The surface covered by this nanobody lay on a bacterial phosphotyrosine protein phosphatase I domain-containing protein. It ran from a strand bearing two aromatic side chains, across a loop with an exposed aspartate, to one face of a helix.

Target sequence: MKILFICRGNVGRSQVATELYNQKHPNQASSAGTIVDVPGQKLSERSGATNAIIVMKELSIDMSDNITTQLTQNMLDNYDKVVVMAEPENIPEYLSKSSKFEYWDVLDMRGQDLSITRKLRDQIKELIVQRLD

Starting nanobody: EVQLVESGGGLVQPGGSLRLSCTASGMIRSINGMGWYRQAPGNQRELAATIDNRGLILYADSVKGRFTISRDKNTVYLQMNSLKPEDTAVYYCHLRDKIPRGLVKSYWGQGTQVTVSS

Backbone model:
Amino acid sequence: MKILFICRGNVGRSQVATELYNQKHPNQASSAGTIVDVPGQKLSERSGATNAIIVMKELSIDMSDNITTQLTQNMLDNYDKVVVMAEPENIPEYLSKSSKFEYWDVLDMRGQDLSITRKLRDQIKELIVQRLD
Amino acid sequence: EVQLVESGGGLVQPGGSLRLSCTASGMIRSINGMGWYRQAPGNQRELAATIDNRGLILYADSVKGRFTISRDKNTVYLQMNSLKPEDTAVYYCHLRDKIPRGLVKSYWGQGTQVTVSS
């Protein structure tokens, strides 16, 4: 199943979910953000991605060279399901009204300490198993 | 309309304890989570503790081991022990209510002042 994972900035939640899903389902998921500051920037260059990169390295997954992608409406056409973890005020209407839309209430990783970020990573892993497998 | 009523703030000496409570009322559909954020003067609002409807509990490292969050239906509590001057802040109750399409809506209390001072 092809899945598009979406958060606000595409530096934490959506990147983590994509890597975890693709570990079991190679090349089946991609990610984007609803409000991306600098599209195409490497995660290693984003201070807000630091703890997400660390907790994923604990699972032997290196996200350092992943890039940020700005969501566009036509991207939805390429996926079977769109999983959104952005705050509702940051979700465009075309996304929330799509028949492919599924929402996961996962707190933003930006600004969180390492232990919270690890628990949010584990929450996403559990949601993948419960909702997508 | 949703209302969050906070209580339990105040002035306390270092090493003291306080228990915050917050009751949610009004047009609540389905609580996904409740918690406490805090904001000291000149700082951004930060998460102190939260508990969701599946029992996932998150604590900031700065409060872990000293604060205990719990929830009974529409009321969330924060037991704050071994209080330090750096815990001085306005504490805001936070509610995540589930709305249509599986989305959540955030509601915030007015805040209650906690002051830890000699």

At the start, the binder's CDR3 lay over the strand and loop, CDR1 reached the aspartate, and CDR2 rested against the helix. Every structure and outcome here was computed, and none was measured. A script chose each round's mutations and applied them to the parent, the best design up to that point. Numbering is sequential along each chain and follows no antibody scheme.

## Round 1: positions 58 and 102

With L58→R in CDR2 and G102→P in CDR3, the nanobody was predicted to bind far more loosely. Binder L58 had rested on target I116 and K119, while G102 grazed target Y103. The variant could not be placed reliably. A positive charge beside K119 or a stiffened CDR3 could each have been responsible.

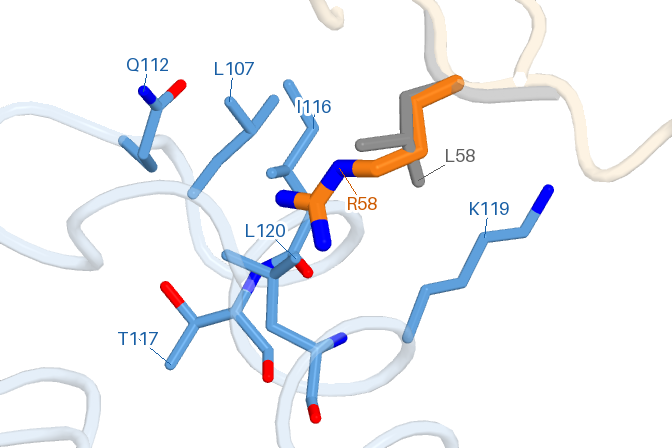
L58→R, overlaid on the parent's pose near target I116, K119 and L120, with the old side chain gray, the new one orange and target residues blue. Only one of the repeated predictions is pictured each time, with dashes for its possible hydrogen bonds; some don't hold up in repeat predictions, and the text doesn't count them.

## Round 2: positions 58 and 104

L58→I and V104→A made predicted binding stronger, and the variant became the parent. Isoleucine kept target I116 and K119 and added L120, suggesting a better fit to the helix. In CDR3, alanine kept target D105 but gave up Y103. Binder framework residue L47 gained contact with target I116, while binder I57 lost its backbone hydrogen bond to K119.

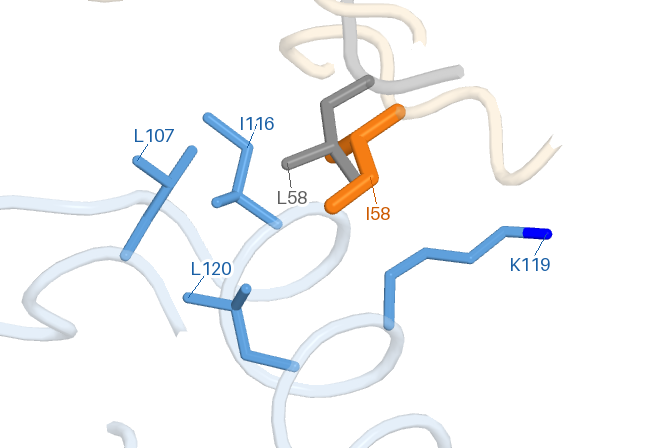
L58→I beside target L107, I116, K119 and L120.

## Round 3: positions 32 and 56

The variant with N32→K in CDR1 and L56→V in CDR2 was expected to associate far less readily than the parent. N32 had hydrogen-bonded to target D105, and L56 had leaned on target Q123. No dependable complex emerged. Lysine may have been too long despite its complementary charge, or valine too short.

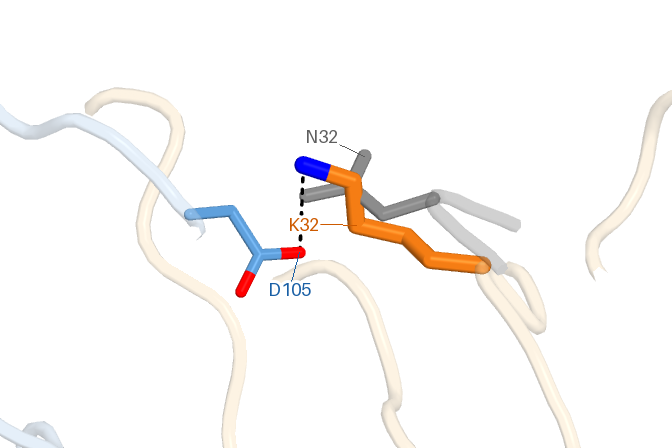
N32→K with target D105.

## Round 4: positions 54 and 100

Introduced together, R54→N in CDR2 and P100→Y in CDR3 improved predicted binding and were carried forward. Neither position held a steady target contact in parent or variant; the starting salt bridge from R54 to target E126 had already gone. Binder N32 gained packing against target D105, but the contacts offered no direct explanation.

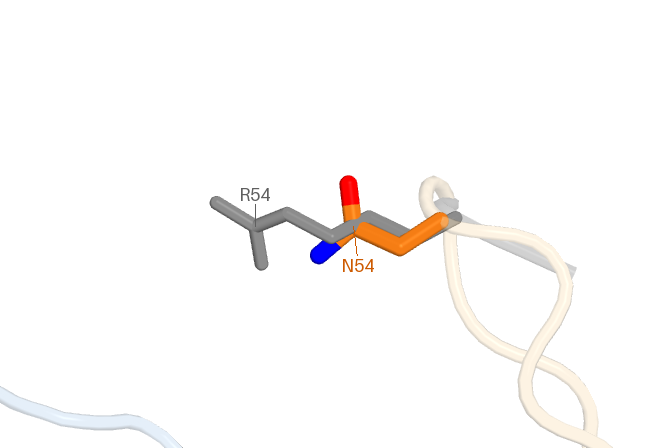
R54→N, with no target residue near enough to draw.

## Round 5: positions 32 and 101

With N32→L and R101→D, modelled binding was far looser. Leucine could not supply N32's side-chain hydrogen bond to target D105. In CDR3, R101 had hydrogen-bonded to the backbone of target S96 and S98 and lain against F101, a role that a short, acidic side chain seemed unlikely to fill. The variant had no trustworthy binding position.

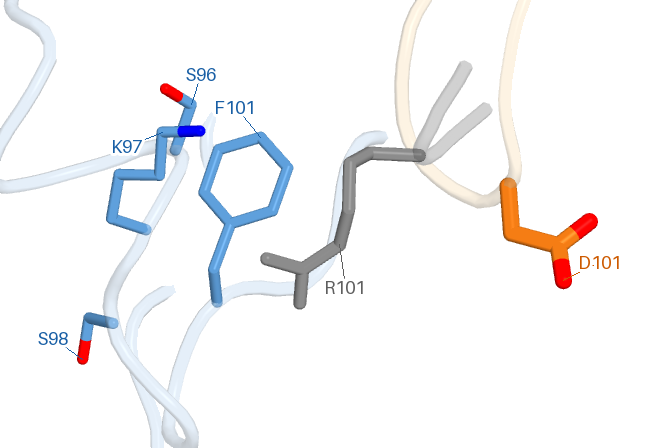
R101→D with target S96, K97, S98 and F101.

## Round 6: positions 56 and 102

L56→S and G102→S made predicted binding much weaker and left the docking uncertain. In the parent, L56 met target Q123 and G102 brushed target Y103. Serine may have offered too little packing surface at 56, or disfavored a backbone shape that glycine allowed at 102.

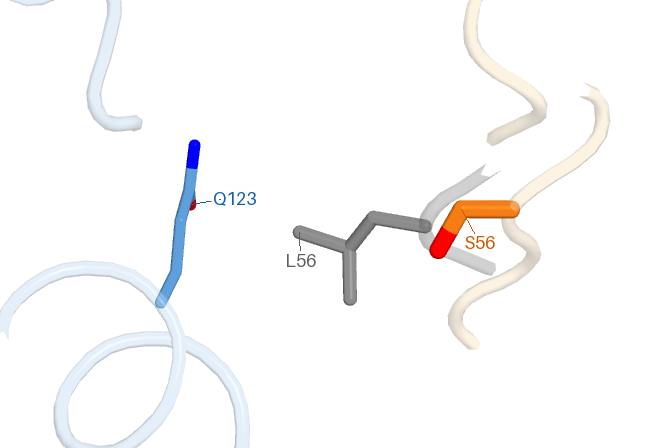
L56→S with target Q123.

## Round 7: positions 96 and 103

The CDR3 variant R96→H with L103→Q was computed to associate far less readily, with no reliable placement. R96 had formed a salt bridge to target D105 and touched L107, while L103 sat against target P88, F101 and Y103. Probably histidine lacked the reach and charge, glutamine was too polar for that patch, or both.

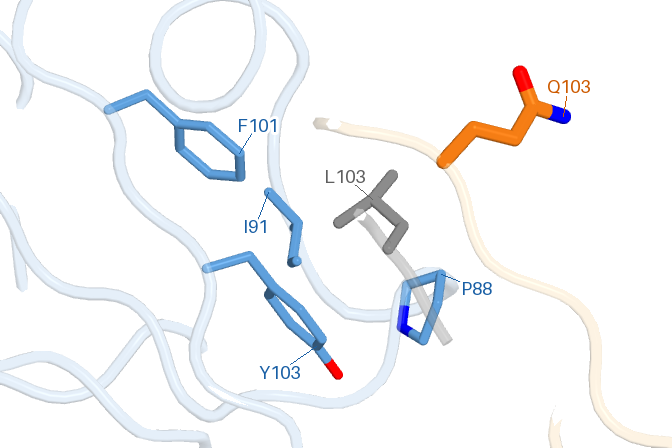
L103→Q, overlaid on the parent's pose, with target P88, I91, F101 and Y103.

## Round 8: positions 97 and 103

Introduced into CDR3, D97→L and L103→I were an improvement for predicted binding and gave a new parent. Isoleucine retained target P88, F101 and Y103 and also reached I91, plausibly filling the hydrophobic patch more fully. Position 97 had no steady contact before or after, although an indirect contribution could not be excluded.

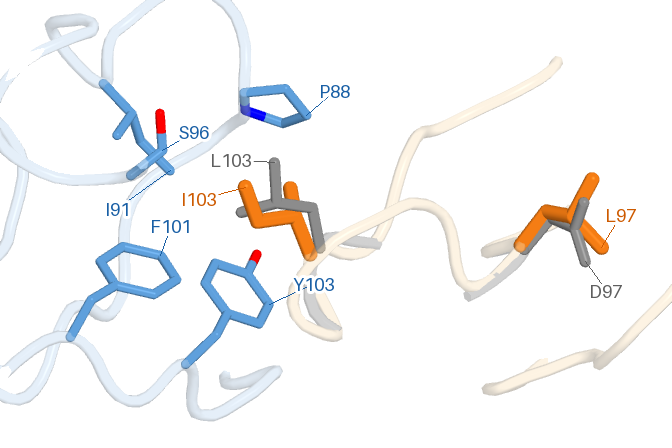
L103→I and D97→L with target P88, I91, F101 and Y103.

## Round 9: positions 59 and 105

With Y59→Q in CDR2 and K105→W in CDR3, the nanobody was predicted to bind more loosely. Either residue at 59 only skimmed target S115 and I116. Tryptophan turned a glancing contact with target P88 into real packing, but binder A104 lost target Y103, which it had regained by this stage. The bulky ring may have shifted the loop.

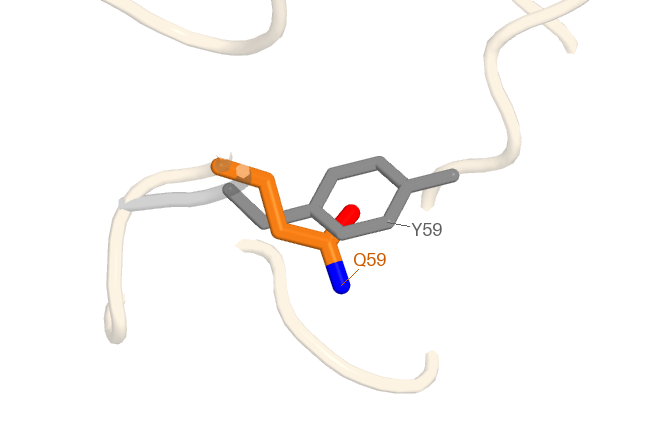
Y59→Q, with no target residue within drawing range.

## Round 10: positions 58 and 104

I58→L and A104→V made predicted binding essentially no different, so the parent stayed. Leucine kept target I116 and K119 but lost L120, while valine touched target Y103 and D105 as alanine had. Binder N32, D61 and I103 also shed some packing. These mutations reversed round 2, so that earlier advantage apparently depended on the surrounding sequence.

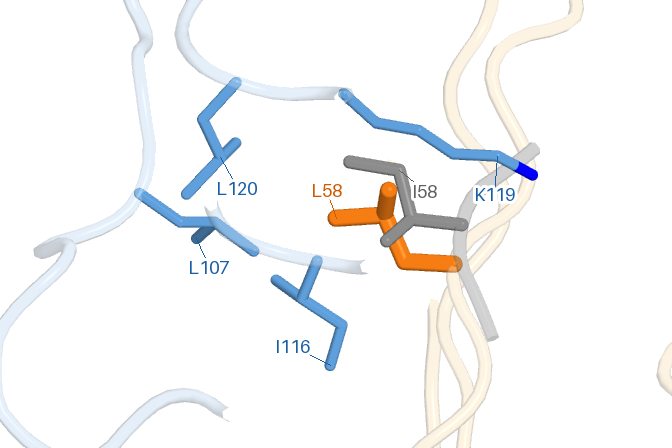
I58→L beside target L107, I116, K119 and L120.

## Round 11: positions 56 and 57

The CDR2 variant L56→H with I57→N was expected to associate less readily than the parent. Histidine did not maintain leucine's contact with target Q123, and position 57 still only grazed target K119. Binder I58 also came off target L120, which suggested that CDR2 sat less snugly on the helix.

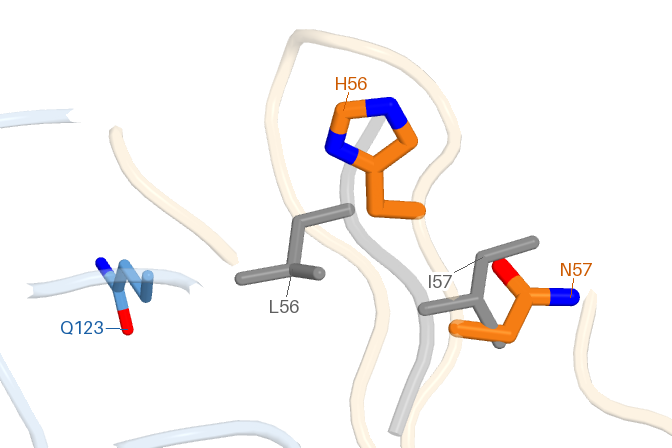
L56→H and I57→N with target Q123.

## Round 12: positions 32 and 104

Introduced into the parent, N32→H and A104→V were a large setback for predicted binding. Both positions kept their contacts, 32 with target D105 and 104 with target Y103 and D105. However, binder R96 lost its packing against target D105 and L107, and I58 lost target L120. Since valine had been tolerated in round 10, crowding by histidine was the likelier cause, though it was not tested alone.

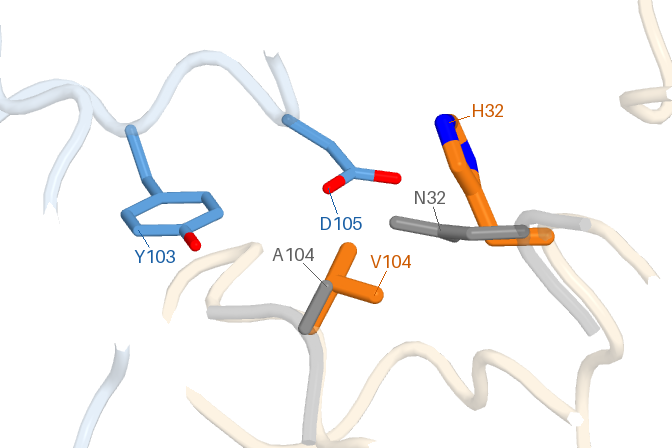
A104→V and N32→H with target Y103 and D105.

## Round 13: positions 96 and 104

With R96→D and A104→I, computed binding was far looser, and no convincing complex formed. Aspartate put a negative charge where arginine had paired with target D105, so repulsion was a reasonable inference. Isoleucine may also have been too bulky for alanine's place against target Y103 and D105.

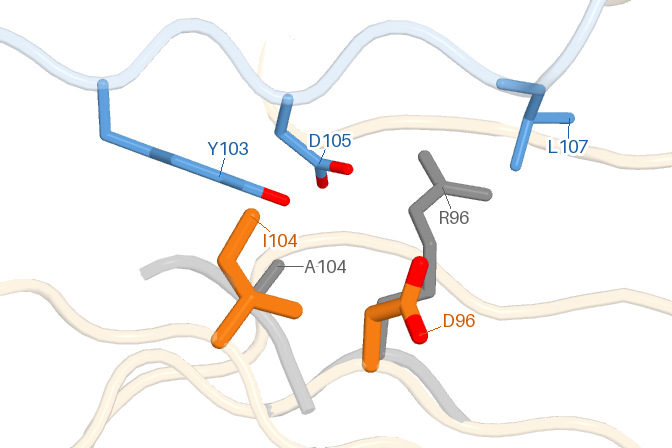
A104→I and R96→D, overlaid on the parent's pose, with target Y103, D105 and L107.

## Round 14: positions 59 and 101

Y59→G and R101→L made predicted binding weaker. Leucine lay against target S96 and F101 but lacked arginine's hydrogen bonds to the target backbone, so packing alone may not have sufficed. Position 59 remained at the margin of target S115 and I116, while binder framework residue K64 lost its hydrogen bond to S115.

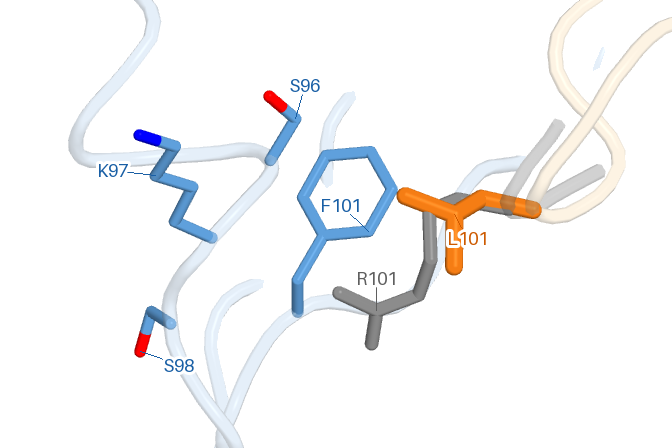
R101→L with target S96, K97, S98 and F101.

## Round 15: positions 52 and 56

The CDR2 variant D52→S with L56→V was predicted to associate far less readily. D52 had lightly touched target Q123 and L56 had packed against it, but neither replacement held a steady contact. Binder I58 again lost target L120. As in round 11, removing L56 seemed to unseat this stretch, although the companion mutation may have contributed.

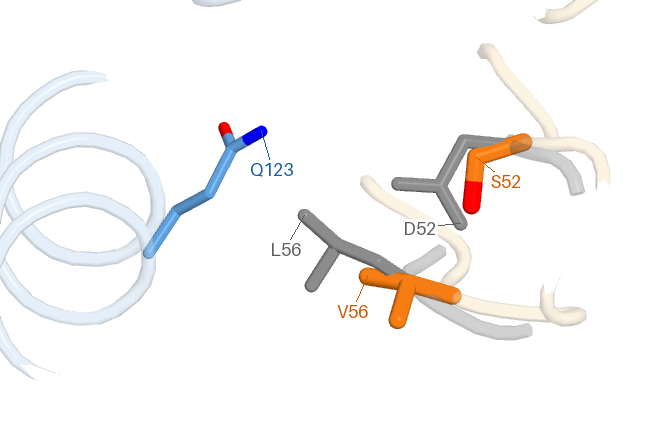
L56→V and D52→S with target Q123.

## Round 16: positions 57 and 101

Introduced together, I57→A and R101→T were a major setback for modelled binding, leaving the binder's placement unresolved. I57 had only brushed target K119, whereas R101 had engaged target S96, S98 and F101. Threonine's short reach was therefore the more plausible cause, though the pair could not prove it.

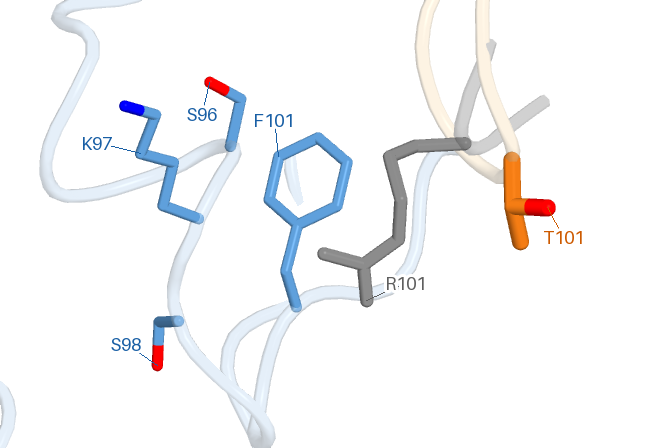
R101→T with target S96, K97, S98 and F101.

## The final design and the target's preferences

The best design came from round 8. It carried R54→N, L58→I, D97→L, P100→Y, L103→I and V104→A, and was predicted to bind far better than the start, with a confidently modelled interface.

Final nanobody: EVQLVESGGGLVQPGGSLRLSCTASGMIRSINGMGWYRQAPGNQRELAATIDNNGLIIYADSVKGRFTISRDKNTVYLQMNSLKPEDTAVYYCHLRLKIYRGIAKSYWGQGTQVTVSS

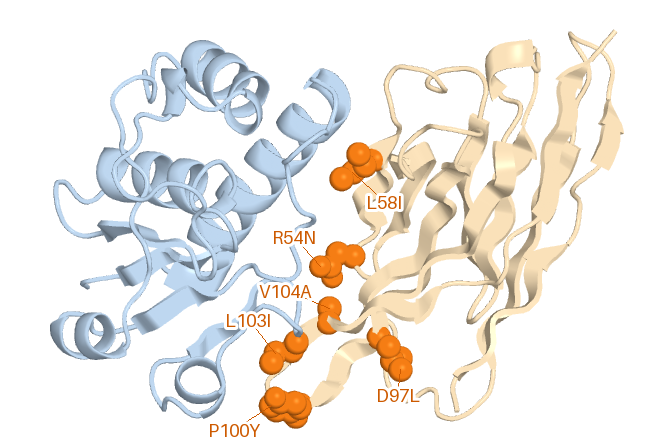
The whole final complex, with the target pale blue, the binder pale orange and side chains that differ from the start as orange spheres.

Because mutations came in pairs, preferences at single positions remained inferences. The predictions favored a polar center around target D105, with a compact hydrogen-bonding asparagine at binder position 32, a long, positive arginine at 96, and a small nonpolar alanine or valine at 104.

On one flank, they favored isoleucine at binder 103 for the hydrophobic patch of target P88, I91, F101 and Y103, with arginine at binder 101 reaching the backbone of target S96 and S98. On the helical flank, they favored leucine at 56 against target Q123 and isoleucine or leucine at 58 against target I116 and K119. Binder framework residues L47, D61 and K64 added contacts there but were never varied.

The changes to avoid, by these predictions, were giving up either arginine, enlarging N32, shortening L56, and putting polar or charged side chains at binder positions 56, 58 or 103. Variants that replaced binder Y59 or G102 also fared worse, so even lightly contacting residues were best treated with caution.